A tyrosine on one strand of the target met both helices of the starting binder and the loop between them. The target was ADP-ribose pyrophosphatase YjhB, a NUDIX family protein from Methylococcaceae, and the design was a 63-residue minibinder.

Target sequence: MDSERLRNSPASQFRHCPGCGAPGPDVSAVRHLRCGQCGFLFFFNAAAAAGAFVFHGGRLILCVRAKAPGRGMLDVPGGFVDFDESVEEGLRREIREELGIAVGGFRYLLSAPNDYLYAQVPYKTTDIFFACEAPDIGGIRAADDVADYVLLAPGEVDPERFAFASTRRAFAALLDLLREEGRA

Starting binder: MKKLSLEERKEYLRKYKERQEEIIFAAAAEGDLDPKPPMQILQNQYELLLRQIEFQAREEEKQ

In silico complex, binder last:
């Protein structure tokens, strides 16, 4: 709903300009806050999120979600990209935190828009997906927000078990990539 | 019209952040939601807003 989206937007929470204190900054665009008094302008951009299809021995390491949204469903390991790091650096950091393993050999698959629904508020993200390798999983463990992990060959994965549509699309792209290379 | 000091501007942003945190954690407790994603988004926005008000204050001092 446009009125619900506007009412709940981050911009709409500013009754006064944070730069000068003047009341009533223009928040009508939803994506930015603009003050007519001092010219303060701030953009509420979509957050950059990254996920990886991590291979070990030809099987995918997939996460089981611990909490809503999508509790008990599958996800890929990953998270938000922080300031001052690349997407790949963020993936290495997040995968270390979530599974305790090192990864590399990143191959870009696709990016997709996503609405991360939290208490009926859709947070806007740009989800960026890679395939990569974990050559050593001896220390693997579920940690952080991950309830458990599973190892599945790509052909064993039911795409409907993924919690997010963006991940399902990225999985289809992964299958296309594997077919084109021939697993050949 | 009174100009806000840099410290007053920082206090406004801090109160905004605290208010949003309360909303996020209340929803997490009520719905067993993972608060980490909205908290990370909030923290990043707060840091960028802080940098911008600090920059604006420095430009004002160059008058």
């Amino acid at each position: 709903m446009d009125s619900e989206r506007l009412r709940n937007s981050p911009a709409s929470q500013f009754r006064h300009c944070p730069g000068c204190g003047a009341p009533g900054p223009d928040v009508s665009a939803v994506r930015h806050l603009r003050c007519g008094q001092c010219g303060f302008l701030f953009f509420f951009n979509a957050a950059a999120a990254a996920g990886a299809f991590v291979f070990h021995g030809g099987r995918l390491i997939l996460c089981v979600r611990a909490k809503a949204p999508g509790r008990g469903m599958l996800d890929v390991p990953g998270g938000f990209v922080d300031f001052d790091e690349s997407v790949e650096e963020g993936l290495r950091r997040e995968i270390r935190e979530e599974l305790g393993i090192a990864v590399g050999g990143f191959r870009y698959l696709l990016s997709a828009p996503n609405d991360y629904l939290y208490a009926q508020v859709p947070y806007k993200t740009t989800d960026i997906f890679f395939a990569c390798e974990a050559p050593d999983i001896g220390g693997i463990r579920a940690a952080d927000d991950v309830a458990d992990y599973v190892l599945l060959a790509p052909g064993e994965v039911d795409p409907e078990r993924f919690a997010f549509a963006s991940t399902r699309r990225a999985f289809a792209a992964l299958l296309d990539l594997l077919r084109e290379e021939g697993r050949a | 019209m009174k100009k806000l000091s840099l410290e007053e501007r920082k206090e406004y942003l801090r109160k905004y952040k605290e208010r949003q945190e309360e909303i996020i954690f209340a929803a997490a407790a009520e719905g067993d939601l993972d608060p980490k994603p909205p908290m990370q988004i909030l923290q990043n926005q707060y840091e960028l807003l802080l940098r911008q008000i600090e920059f604006q204050a420095r430009e004002e001092e160059k008058q």

All structures and binding effects here were computed, and would need confirming by experiment. Each trial altered the parent, meaning the best binder so far. Substitutions came in groups, so explanations for individual ones are inferences.

Trial 1 changed D to G at position 32, K to A at 36 and P to L at 38, and binding was expected to decrease relative to the parent. The binder gave up salt bridges from D32 to target R71 and from K36 to target D144. Its L38 reached additional target residues, Y116 and V121, but its first helix lost backbone hydrogen bonds to target Y118. The added packing apparently could not repay the polar losses.

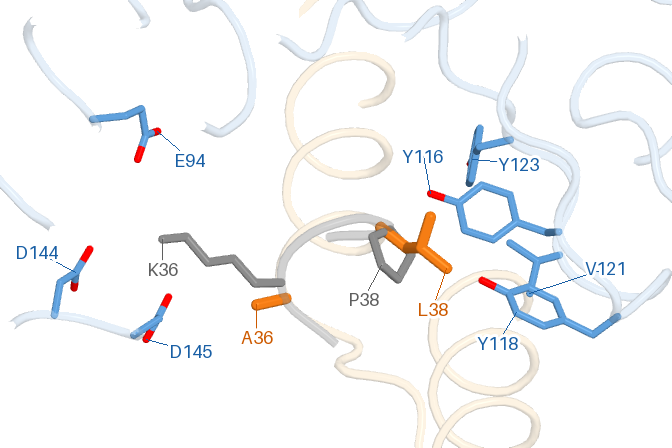
P to L at 38 and K to A at 36 near target Y118, Y123 and D144, with old side chains gray, new ones orange and target residues blue. These views use one predicted model apiece and draw its polar contacts as dashes; some don't hold up in repeat predictions, and the text doesn't count them.

With Q to R at position 45, L to Q at 49 and E to D at 60 introduced in trial 2, predicted affinity fell. On the binder's second helix, R45 touched target F42 instead of F44, and Q49 lost target F14. Charged or polar groups probably suited this phenylalanine cluster poorly. Position 60 had no lasting contact either way.

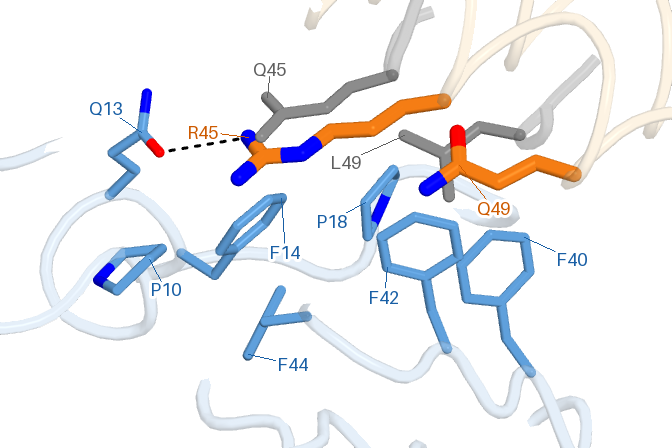
L to Q at 49 and Q to R at 45 beside target F14, F40, F42 and F44.

Once trial 3 changed Q to M at position 40, N to V at 44 and Q to L at 45, computed affinity was about unchanged. The greasier side chains kept their respective target partners, F80, F83 and F44, and binder L45 added target F42. Lost hydrogen bonds to target Y118 may have offset any benefit. The starting design remained the parent.

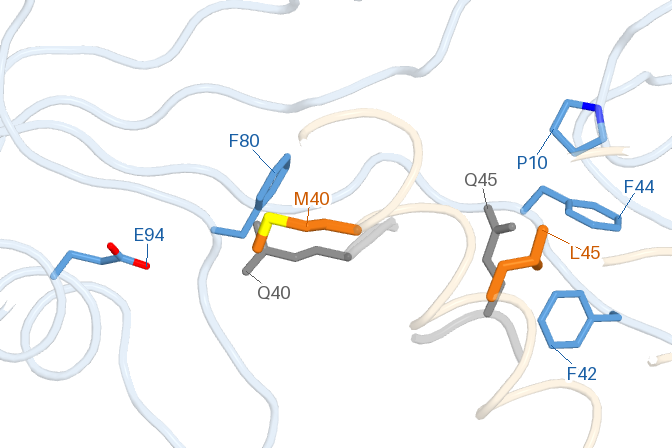
Q to L at 45 and Q to M at 40 beside target F42, F44 and F80.

For trial 4, with Y to W at position 16, L to R at 33 and Q to F at 40, predicted affinity went up. On the binder's first helix, W16 kept the tyrosine's contacts with target Q13 and F14, while also lying against target P10 and hydrogen bonding to its backbone. An indole offers both a broad face and a donor, which plausibly suited this spot. Binder F40 set a ring against target F80 and reached D82, whereas R33 in the binder's loop only grazed a surface the leucine had covered. This variant became the parent.

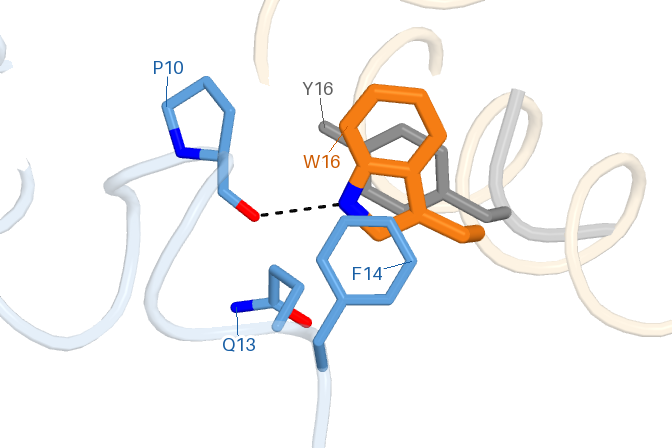
Y to W at 16 beside target P10, Q13 and F14.

In trial 5, with D to G at position 32, F to E at 40 and I to F at 41, modelled recognition of the target was far poorer. The salt bridge to target R71 disappeared again. Binder E40 kept target F80 but lost D82, which might have repelled it. Binder F41 extended beyond the isoleucine's site to target K124 and T125, and may have been too bulky.

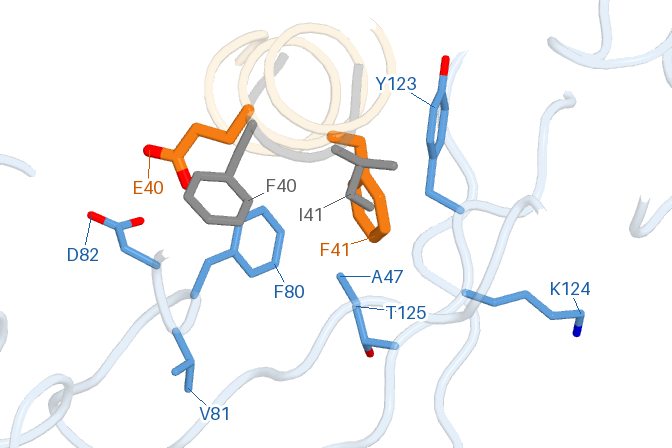
I to F at 41 and F to E at 40 among target A47, F80, D82 and Y123.

Trial 6 changed D to W at position 32, R to M at 33 and E to L at 60, and binding was expected to decrease sharply. The variant could not be placed reliably on the target, leaving its contacts unknown. Of the replaced binder residues, only D32 had made a firm contact, its salt bridge with target R71.

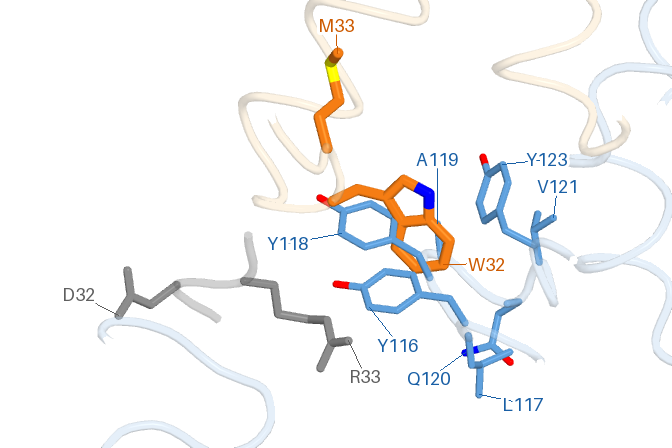
D to W at 32 and R to M at 33, laid onto the parent's pose near target Y118 and A119.

With R to M at position 9, A to L at 27, D to K at 34 and E to L at 47 in trial 7, predicted affinity fell steeply. In the parent, these positions had touched target G19, Y118 and A119, K67, and F83, respectively. Reversing the charge of binder D34 near target D145 looked favorable on paper, but no dependable structure emerged to explain the result.

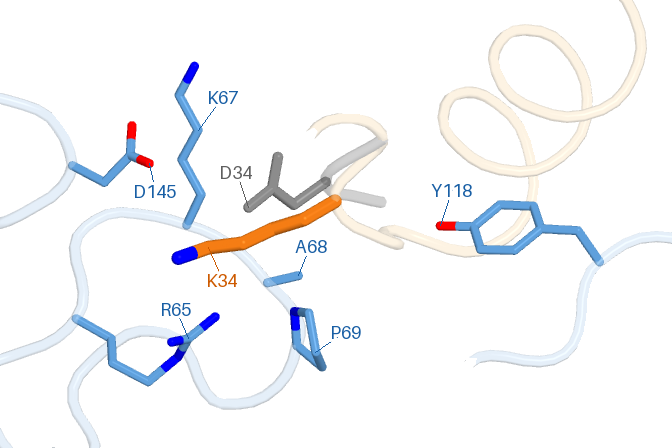
D to K at 34 near target R65, K67 and D145.

Once trial 8 changed P to V at position 37, F to S at 40 and I to Y at 41, computed affinity was lower. Binder V37 kept the proline's partners, and Y41 added a hydrogen bond to the backbone of target N45. The small S40 still touched target F80 but no longer D82. Losing the ring at binder position 40, or crowding at 41, may have outweighed the new bond.

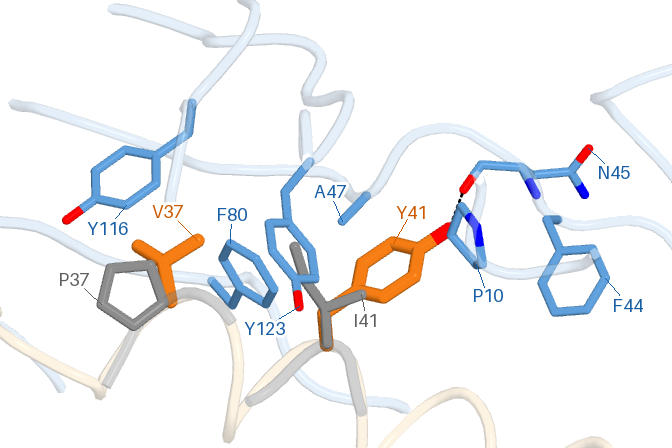
I to Y at 41 and P to V at 37 near target N45, F80, Y116 and Y123.

For trial 9, with K to L at position 3, Y to V at 12 and Q to H at 45, predicted affinity went up. Binder L3 rested against target C20, where lysine had found no stable partner, and H45 spanned target F42 as well as F44. Binder V12 kept only target P18, giving up the tyrosine's wider packing and its hydrogen bonds to the target backbone. Meanwhile, binder L4 gained a backbone hydrogen bond with target G19, so a better seated N-terminus may have compensated. All three substitutions were carried forward.

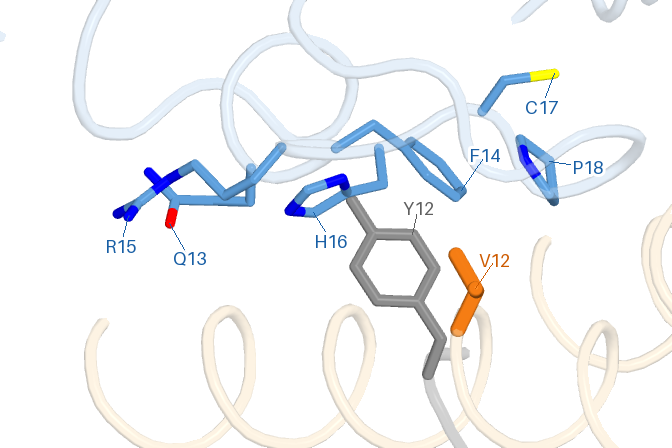
Y to V at 12 beside target F14, R15, H16 and P18.

In trial 10, with M to V at position 1, Q to M at 20, P to A at 37 and Q to N at 56, modelled recognition was better. The binder's previously unengaged first position now met target Q37 and C38. Binder M20 traded a hydrogen bond to the backbone of target N8 for contact with S9, keeping P10 and Q13. Binder A37 retained target F80 and Y116, while N56 largely withdrew from target F40. Extra nonpolar packing at the site's edges plausibly helped, and this variant became the parent.

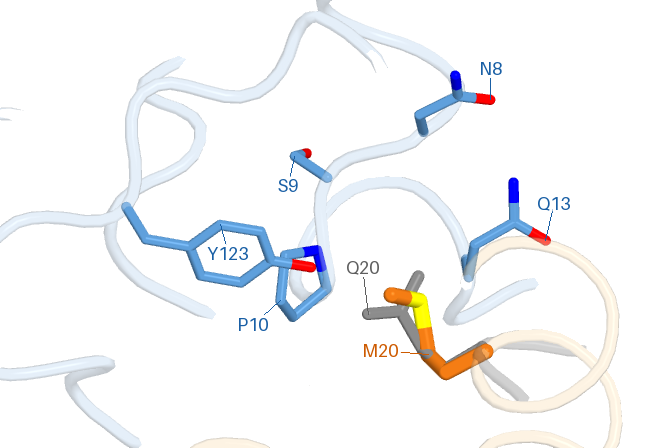
Q to M at 20 beside target N8, S9, P10 and Q13.

Trial 11 changed R to Y at position 19, A to F at 28, D to W at 34 and L to F at 49, and binding was expected to decrease greatly. Binder F49 spread onto target P18 and F44, and Y19 hydrogen bonded to target R15 instead of Q13. However, binder W34 lost target K67, and positions 24 and 28 lost their backbone hydrogen bonds to target Y118. A ring in place of alanine may have pushed the helix end away.

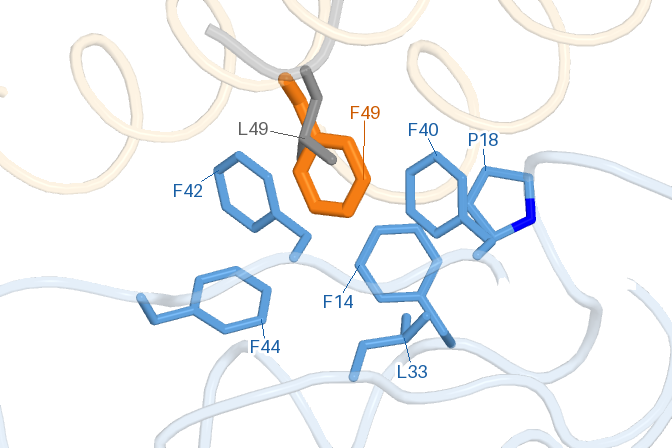
L to F at 49 among target F14, P18, F40, F42 and F44.

With L to H at position 13, R to M at 19, A to E at 37 and F to I at 40 in trial 12, predicted affinity fell heavily. No trustworthy complex was obtained. Binder L13 had lain against target F14 and P18, and A37 against target F80 and Y116, surfaces likely to disfavor polar replacements. The substitutions also removed the arginine bonded to target Q13 and the ring beside target F80.

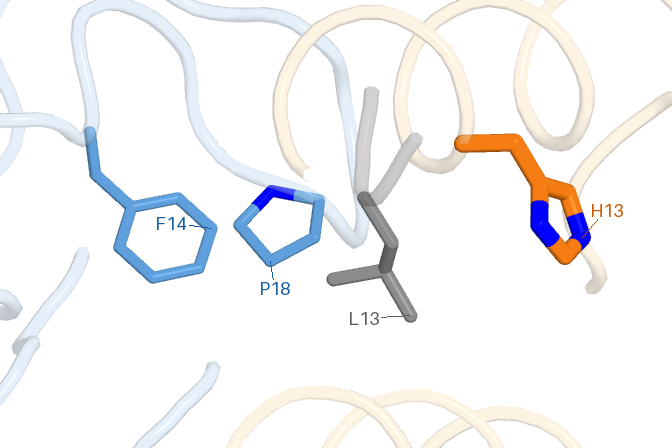
L to H at 13, laid onto the parent's pose beside target F14 and P18.

Once trial 13 changed V to Q at position 12, F to K at 40 and L to A at 48, computed affinity was lower. Binder K40 formed a salt bridge with target D82, but Q12 only skimmed target P18 and A48 no longer reached target F83. The new charge pair seemed a poor exchange for hydrophobic coverage.

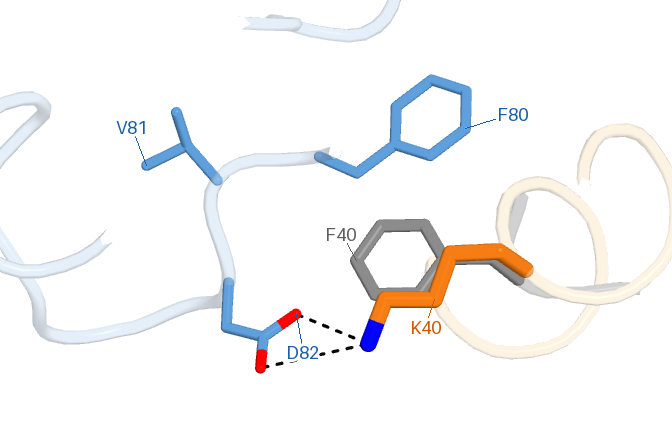
F to K at 40 beside target F80, V81 and D82.

For trial 14, with L to H at position 4, P to F at 38, H to W at 45 and L to V at 48, predicted affinity went far down. Binder H4, F38 and V48 kept their predecessors' partners, while W45 left target F42 and reached P10 and Y123. Binder W16 lost its packing against target P10, hinting at crowding, though the contacts did not fully explain so large a drop.

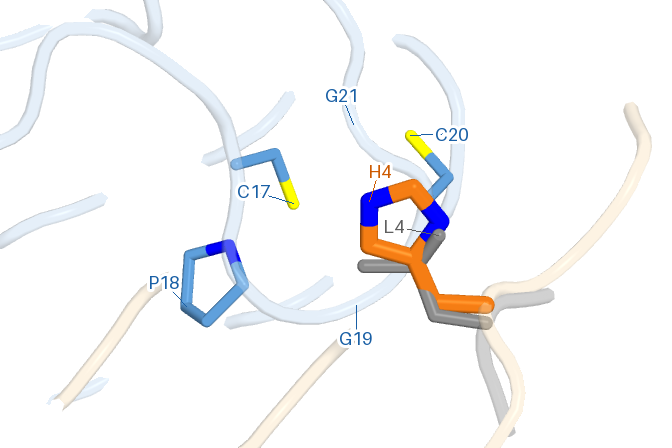
L to H at 4 beside target G19, C20 and G21.

In trial 15, with V to M at position 12, M to K at 20 and Q to V at 52, modelled recognition was much poorer. The binder's placement was too uncertain to reveal a cause. Its V12 had touched target P18, and lysine brought charge where its M20 had met target P10. Valine also lacked the amide of binder Q52, a residue that had hydrogen bonded to the backbone of target L41.

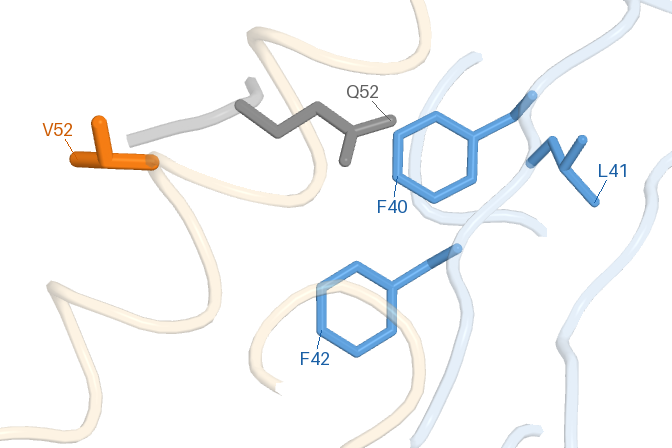
Q to V at 52, laid onto the parent's pose beside target F40, L41 and F42.

The best design came from trial 10 and also carried the substitutions of trials 4 and 9. It was predicted to bind far better than the start, with a confidently modelled interface.

Final binder: VKLLSLEERKEVLRKWKERMEEIIFAAAAEGDRDPKAPMFILQNHYELLLRQIEFNAREEEKQ

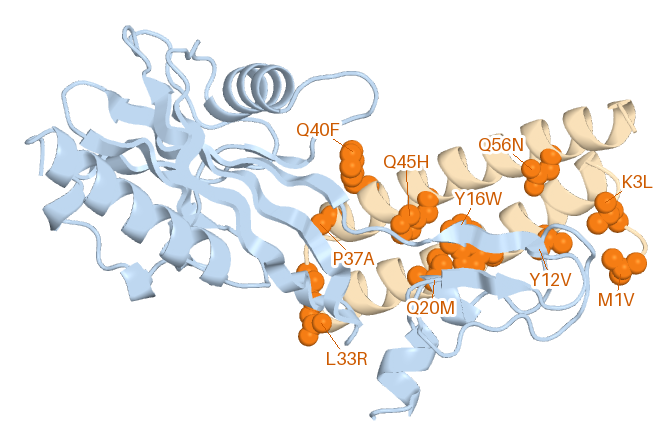
The whole final complex, with the target pale blue, the binder pale orange and side chains differing from the start as orange spheres.

Overall, the predictions favored covering the target's aromatic surface with moderately sized, mostly nonpolar side chains: binder A37, P38 and I41 around target F80, Y116, Y118 and Y123, and binder H45, L48 and L49 around target F42. Large rings were accommodated at binder W16 and F40, against target P10 and F80, alongside nonpolar residues at binder positions 1, 3, 4, 13 and 20. The favored designs kept an acid at 32 for target R71, lysine at 36 near target D144, glutamine at 52 for the backbone of target L41, and small residues at 27 and 28 beside target Y118. Although no substitution was tested alone, the predictions argued against removing these polar anchors, adding rings at binder positions 28, 38 or 41, placing tryptophan at 45, or putting charge against the target's phenylalanines.